How does a small protein hold on to a surface that mixes positive charge with exposed aromatic rings? Charged groups need partners to make up for the water they lose on binding, while rings need close nonpolar cover. The bacterial ribosomal protein uL18 poses both problems on one sheet and its neighbouring loops.

Target sequence: MDKNKIKQAKRIRRRGRVRARVSGTASCPRLSVFRSNRGFYVQIINDETGKTIVSASAGEVKITGKKTVVSLELGKLMARKATAKGVGRVVFDRNGYKYHGRVKAFAQGVRAGGLEF

Starting minibinder, 75 residues: QEPFLGYSPGQLRDLKHLVAHEAGAEFEAVLAAFASPAGQEALRRVEEELAPDSDEPPDPMDVVRALRREYRRLQ

Predicted complex (target, then binder):
């Protein structure tokens, strides 16, 4: 049995299992993140309807600075957009990214902006 | 299964949520369009367009724009 195929299958199965267990509802929608070298994009999804309630990107943040500072402000912006739509609580979906750097800073900003998760 | 442009299946699903949101379409309709044979061919075209000689994955917004374009063509 090919050890490389076993390792790949375990990684794919592990990610799929985490993904399958994280789901949002109308009252507690899913906050999903996407990170790239050039950008950071976030959305809040009602998985019951398949609708994105709000979305935002790092490009909407008007301040300049370190990527983590921009991510913190993006978190606050996302919390404001969520509150405007009546969302106070979310399930945070890291989308397979580790909880550090920009992802951590974003999450801290979301909490500072008043969303619970 | 091989990842699309280095994205996991869950990540690709969330990119399609964004496509539906920006296109004003139902999410299930976007899923169905890309599951069709024509949709699968469109995904391969996007892979060819956005994954040239770079080792870095493409920016998610470039991927969403390309997928939205292909979704509109499939309609």
């Amino acid at each position: 049995m090919d050890k490389n195929k076993i390792k790949q299958a375990k990684r794919i199965r592990r990610r799929g299992r985490v993904r399958a267990r994280v789901s949002g509802t109308a009252s507690c929608p899913r906050l999903s993140v996407f990170r790239s070298n050039r950008g950071f994009y976030v959305q809040i999804i009602n998985d019951e309807t398949g609708k994105t309630i709000v979305s935002a990107s790092a490009g909407e943040v008007k301040i300049t600075g370190k990527k983590t500072v921009v991510s913190l402000e993006l978190g606050k912006l996302m919390a404001r957009k969520a509150t405007a739509k009546g969302v106070g609580r979310v399930v945070f979906d890291r989308n397979g990214y580790k909880y550090h750097g920009r992802v951590k800073a974003f999450a801290q900003g979301v909490r500072a902006g008043g969303l619970e998760f | 299964q091989e990842p699309f442009l280095g994205y996991s299946p869950g990540q690709l699903r969330d990119l399609k949520h964004l496509v539906a949101h920006e296109a004003g379409a139902e999410f299930e309709a976007v899923l169905a369009a890309f599951a069709s044979p024509a949709g699968q061919e469109a995904l391969r075209r996007v892979e060819e367009e956005l994954a040239p000689d770079s080792d870095e994955p493409p920016d998610p917004m470039d991927v969403v724009r390309a997928l939205r374009r292909e979704y509109r063509r499939l309609q």

Nothing here rests on binding measurements: every structure and outcome is a prediction. Each mutant is built on the best design so far, the incumbent, and compared with it. All mutations are in the binder.

## Mutant 1: the first helix

Problem: What does L18M+A23T do to the starting design?

Solution: Computed binding goes up, and both mutations are kept. Leu18 packed against target Gln43; Met18 also reaches target Tyr41, plausibly through its longer, flexible chain. Position 23 makes no lasting contact either way. The binder also shifts, and its Asp59 gains a salt bridge to target Arg38. Neither mutation can be credited alone.

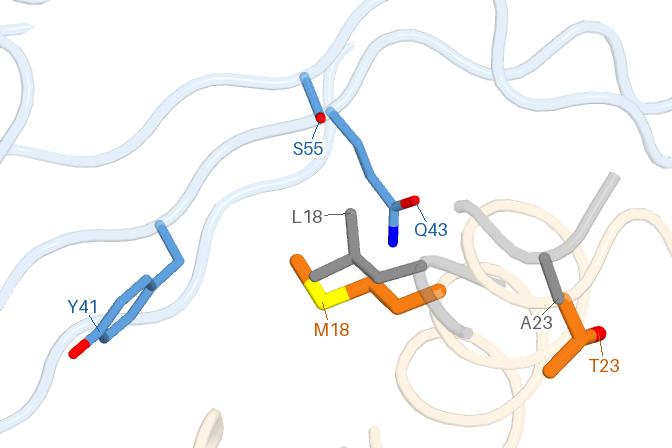
L18M+A23T near target Tyr41, Gln43 and Ser55, with old side chains gray, new ones orange and target residues blue. The close-ups each come from a single predicted structure, whose polar contacts are dashed; the text follows the consensus of the predictions, so the two can differ.

## Mutant 2: a loop aspartate

Problem: How does D59G fare?

Solution: It comes out far behind in the prediction. Asp59 hydrogen-bonded to target Ser36 and lay against Arg38, pairing with its charge. Glycine only grazes Ser36, so losing the carboxylate is the likely cost.

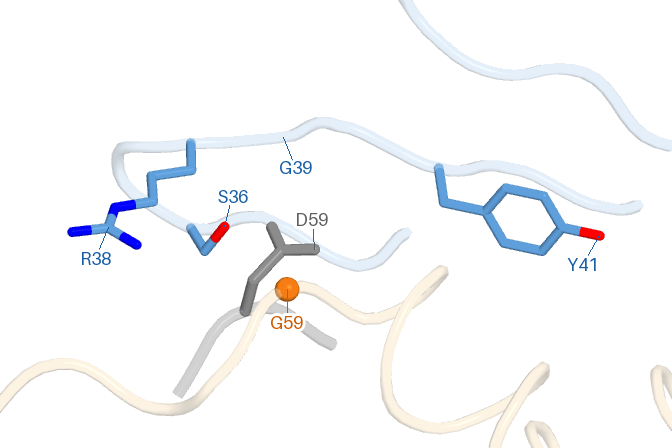
D59G with target Ser36, Arg38, Gly39 and Tyr41.

## Mutant 3: histidine to methionine

Problem: What follows from H21M, in the first helix?

Solution: The modelled interface deteriorates sharply. Both side chains rest on target Thr52, but the binder shifts, bringing its Arg65 close to the like-charged target Arg38. Histidine's polar ring may position the helix better than a flexible chain can.

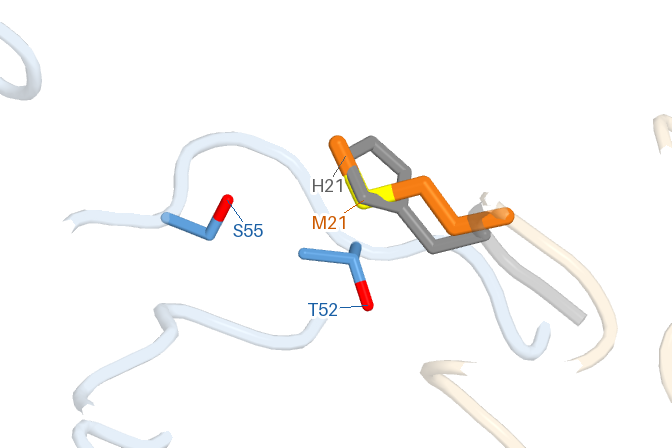
H21M with target Thr52 and Ser55.

## Mutant 4: charge near the N-terminus

Problem: Does the loop mutation G6D help or hurt?

Solution: It is expected to hurt. Gly6 brushed target Ile12, whereas Asp6 finds no stable partner, and binder Asp59 stops packing against target Arg38. Acid evidently earns no automatic reward from this basic protein.

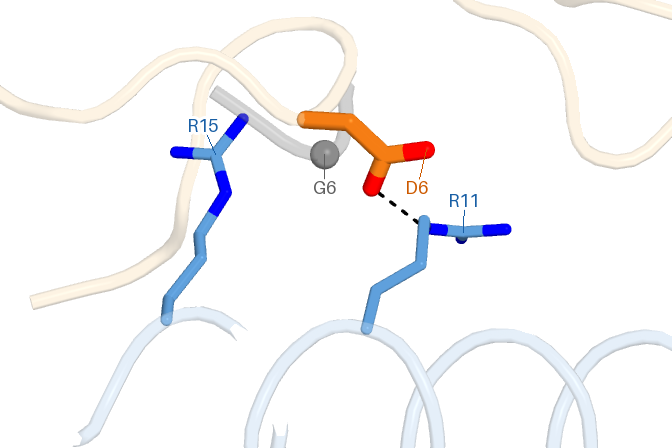
G6D with target Arg11 and Arg15.

## Mutant 5: an amide in the fourth helix

Problem: What is the effect of M61N?

Solution: Computed binding drops steeply. Met61 lay against target Tyr41, and with asparagine the binder cannot be placed reliably. A short, polar amide is probably poor cover for that ring.

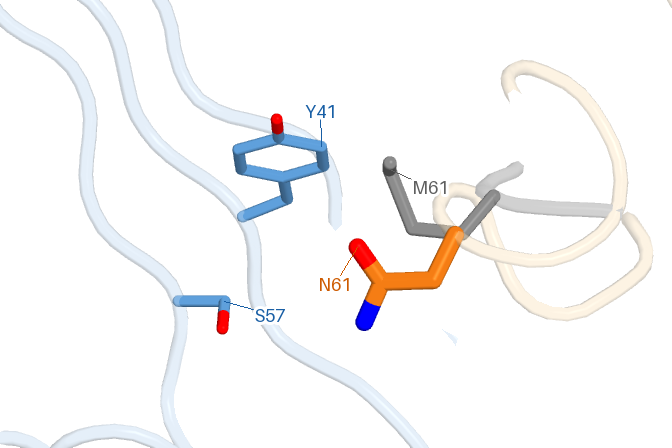
M61N with target Tyr41 and Ser57.

## Mutant 6: the third and fourth helices

Problem: Where does L50F+M61R land?

Solution: Far behind the incumbent in the prediction. Position 50 stays off the interface, and Arg61 still packs on target Tyr41. Binder Gln11 and Met18 pick up contacts with target Tyr97 and Ser55, but Asp59 loses its hold on target Arg38. The added positive charge may disturb that pairing, though Phe50 could contribute.

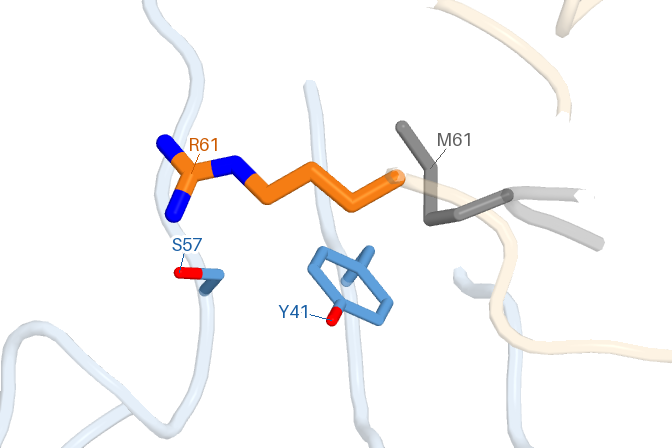
M61R with target Tyr41 and Ser57.

## Mutant 7: a glutamate and a proline

Problem: How does Q1E+G10P compare?

Solution: Computed binding goes down. Position 1 has no lasting contact before or after. Gly10, early in the first helix, skimmed target Arg21; Pro10 makes a backbone hydrogen bond to it, and binder Met18 reaches target Ser55. These gains do not explain the setback.

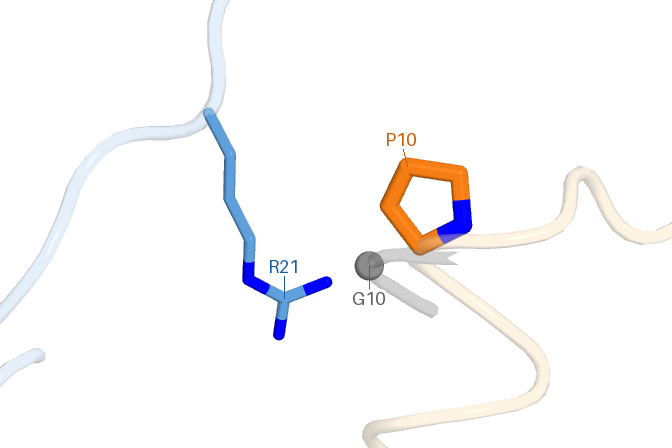
G10P with target Arg21.

## Mutant 8: a glutamate and a phenylalanine

Problem: What happens with P3E+M61F?

Solution: The pair is expected to hurt badly. Loop position 3 trades packing on target Ile12 for a salt bridge to Arg14. Phe61 still meets target Tyr41, but the binder moves. The rigid ring may fit less well than methionine, although either mutation could be responsible.

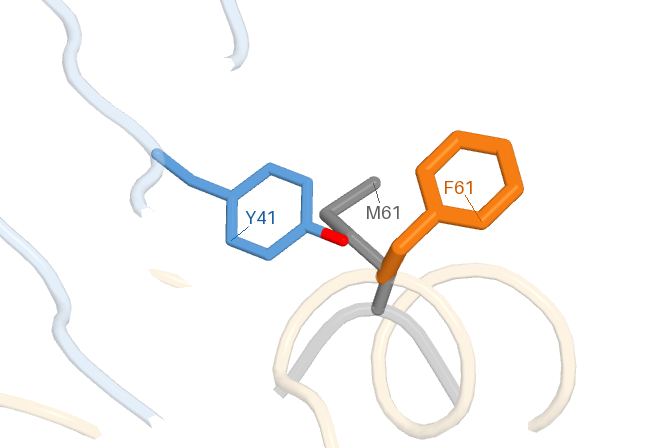
M61F with target Tyr41.

## Mutant 9: a proline and a serine

Problem: What does G10P+E26S do?

Solution: The modelled interface improves, and both mutations join the incumbent. Pro10 packs against target Arg21, which glycine hardly reached, while loop position 26 gives up its salt bridge to target Lys51. Proline suits a helix's first turn and offers carbons to arginine's long stem. Yet G10P also appeared in mutant 7, so the accompanying mutation seems to matter.

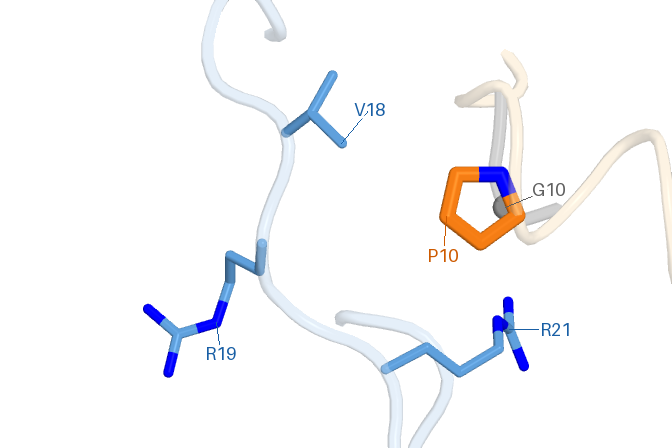
G10P with target Val18, Arg19 and Arg21.

## Mutant 10: a ring and a lysine

Problem: How is Q11F+P57K received?

Solution: Computed binding falls a long way. In the first helix, Phe11 keeps glutamine's packing on target Phe34 and Asn95 and adds Tyr97, but cannot hydrogen-bond to the Asn95 backbone. Loop position 57 stays out of contact. The binder shifts: its His21 gains a hydrogen bond to target Ser55, but Tyr7 leaves target Phe34 and Asp59 loses its salt bridge. Extra packing apparently fails to compensate.

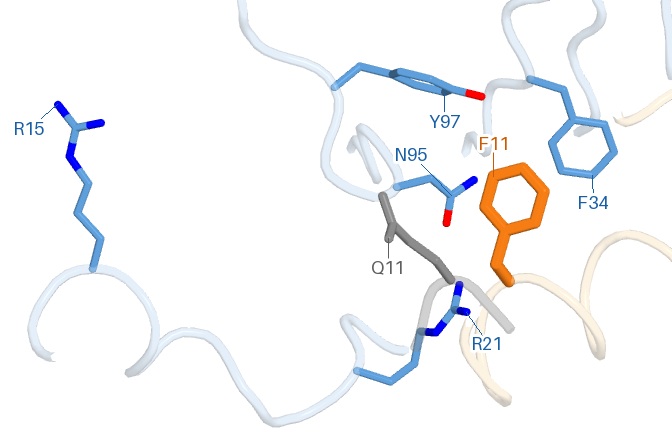
Q11F with target Arg15, Arg21, Phe34, Asn95 and Tyr97.

## Mutant 11: two loops

Problem: What comes of Y7W+D55K?

Solution: This mutant comes out behind in the prediction. Tyr7 packed against target Phe34; the bulkier tryptophan only grazes Phe34 and Tyr97. Position 55 has no steady partner. The binder moves, making new contacts with target Thr52 and Gly39, but its Asp59 and Asp62 both lose their salt bridges to Arg38, and Asp59 lets go of Ser36. Bulk, charge reversal or both may be responsible.

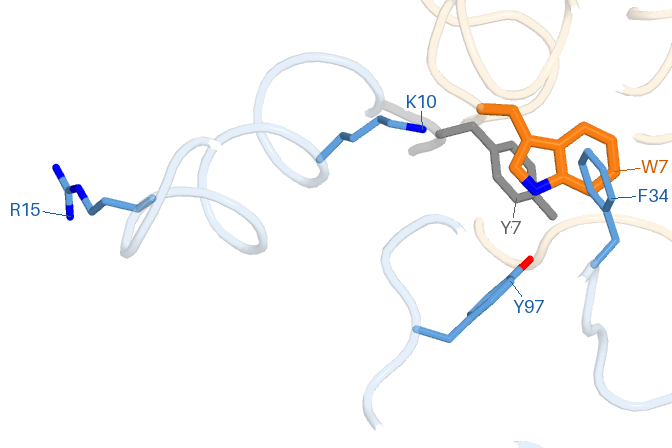
Y7W with target Lys10, Arg15, Phe34 and Tyr97.

## Mutant 12: an alanine and a glutamine

Problem: Which way does G6A+F27Q go?

Solution: The modelled interface deteriorates markedly. Ala6 gains contact with target Gln8, and Gln27, in the second helix, still rests on target Gly50. However, the binder shifts, its Gln11 loses the hydrogen bond to target Asn95, and its Met18 leaves target Phe34. A flat ring may cover exposed glycine backbone better than an amide, though F27Q is not tested alone.

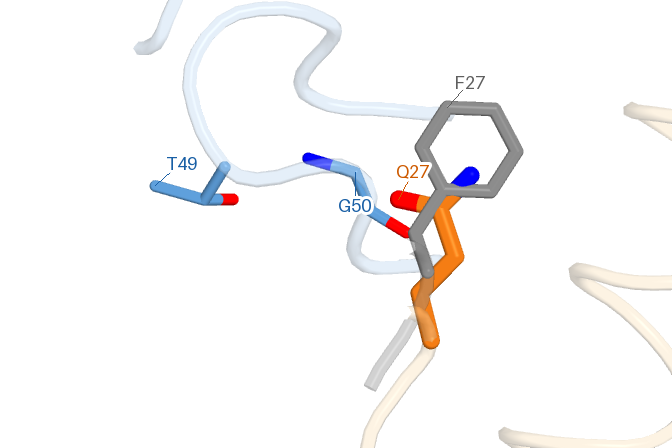
F27Q with target Thr49 and Gly50.

## Mutant 13: a charge reversal

Problem: What does R65E, in the fourth helix, change?

Solution: It comes out ahead in the prediction and is carried forward. Neither side chain touches the target consistently, so direct contacts offer no explanation. Longer-range electrostatics might, since target Arg38 is nearby and glutamate would turn repulsion into attraction.

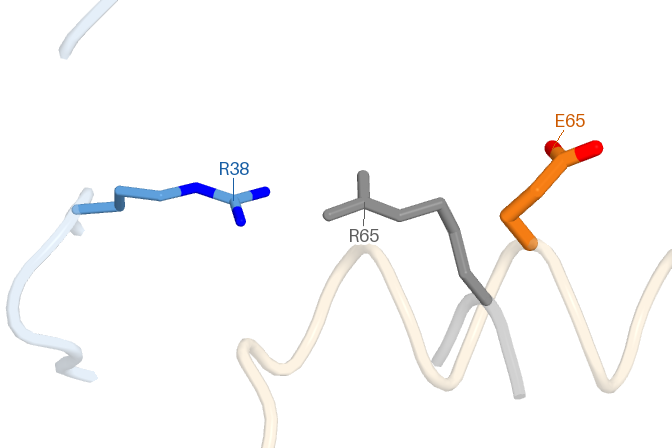
R65E with target Arg38.

## Mutant 14: lysine in the second helix

Problem: How does F27K perform?

Solution: Computed binding goes down sharply. Phe27 covered target Gly50, and with lysine no dependable binding arrangement emerges. Together with mutant 12, this suggests that a flexible polar chain is a poor substitute for the ring.

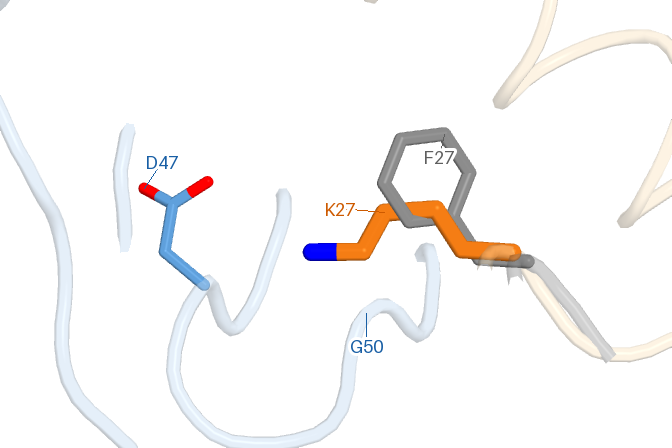
F27K, laid onto the earlier design's pose, with target Asp47 and Gly50.

## Mutant 15: leucine to phenylalanine

Problem: What does L15F bring to the first helix?

Solution: It is expected to hurt considerably. Both residues pack against target Phe34, but the neighbours rearrange. Despite new contacts with target Asn95, Ser55 and Thr52, binder Met18 leaves Phe34, and Gln11 and Asp59 lose their hydrogen bonds to Asn95 and Ser36. The larger ring probably crowds this patch.

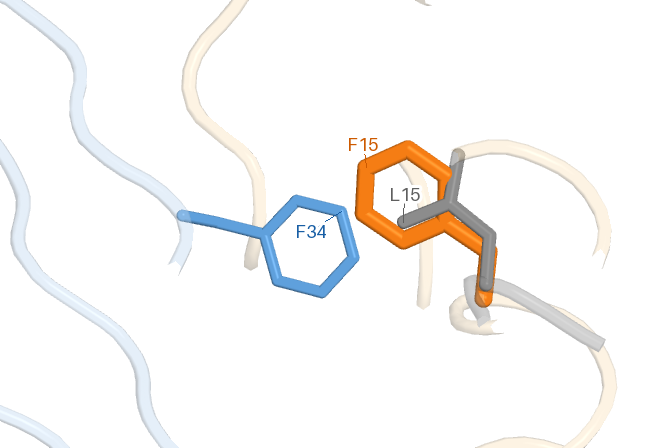
L15F with target Phe34.

## Mutant 16: methionine to leucine

Problem: What is the outcome of M61L?

Solution: The modelled interface deteriorates severely. Leu61 still touches target Tyr41, and binder Gln11 gains packing on target Asn95. But binder Pro10, Met18 and Pro60 lose packing on target Arg21, Phe34 and Ser36, respectively. Being nonpolar seems insufficient here; methionine's unbranched shape may matter too.

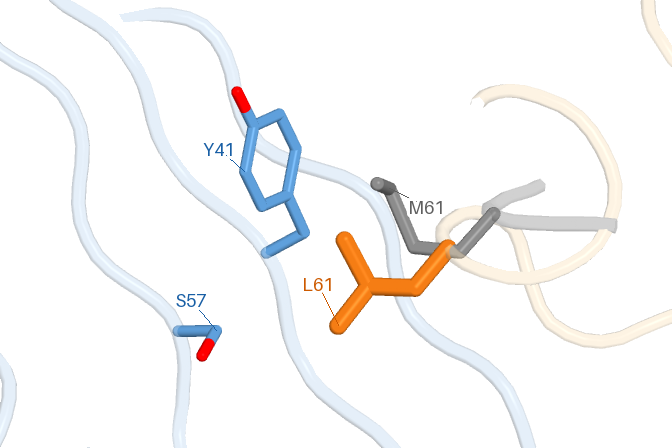
M61L with target Tyr41 and Ser57.

## Mutant 17: opposite charges

Problem: How does Q1E+M61R fare?

Solution: It finishes far behind in the prediction. Glu1 makes no lasting contact, and Arg61 keeps methionine's packing on target Tyr41, so the contacts leave the loss unexplained. Positive charge near target Arg38 is a plausible cause, but both mutations have appeared only in losing pairs.

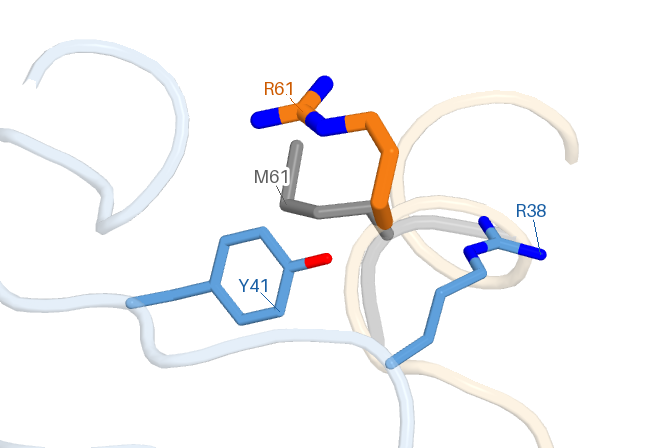
M61R with target Arg38 and Tyr41.

## What the target wants

The best design is mutant 13, carrying G10P+L18M+A23T+E26S+R65E. Its computed binding is far above that of the start, and its interface is confidently predicted.

Final sequence: QEPFLGYSPPQLRDLKHMVAHETGASFEAVLAAFASPAGQEALRRVEEELAPDSDEPPDPMDVVEALRREYRRLQ

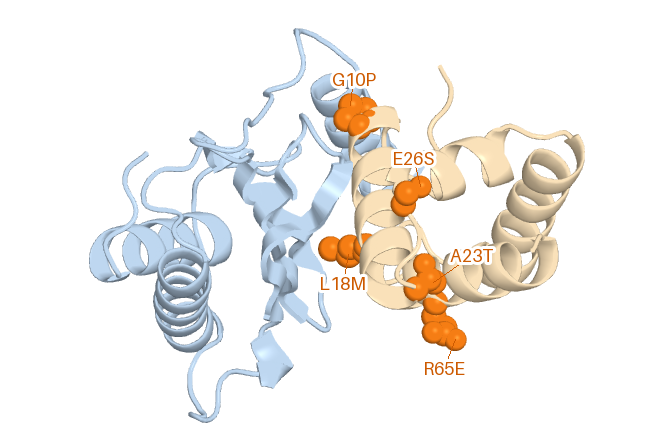
The final complex, with the target pale blue, the binder pale orange and side chains that differ from the start as orange spheres.

The predictions favor closely fitted cover for the target's rings. Binder Tyr7, Gln11, Leu15, Met18 and Pro60 surround target Phe34, with Gln11 also hydrogen-bonding to the Asn95 backbone. Against target Tyr41, methionine is preferred at binder position 61. Binder His21 and Phe27 are the favored partners for target Thr52 and Gly50, and Pro10 rests on target Arg21.

They also favor well-placed acids: binder Asp59 and Asp62 pair with target Arg38, and glutamate beats arginine at position 65. Binder Asp14 bridges target Arg21 and Arg30, and His17 meets target Ile45 and Gly50, though neither was varied.

The changes to avoid, on these predictions, are larger rings around Phe34, polar replacements for Phe27, substitutes for Met61, and loss of acid or added positive charge near Arg38. A new contact is seldom worth disturbing the existing fit.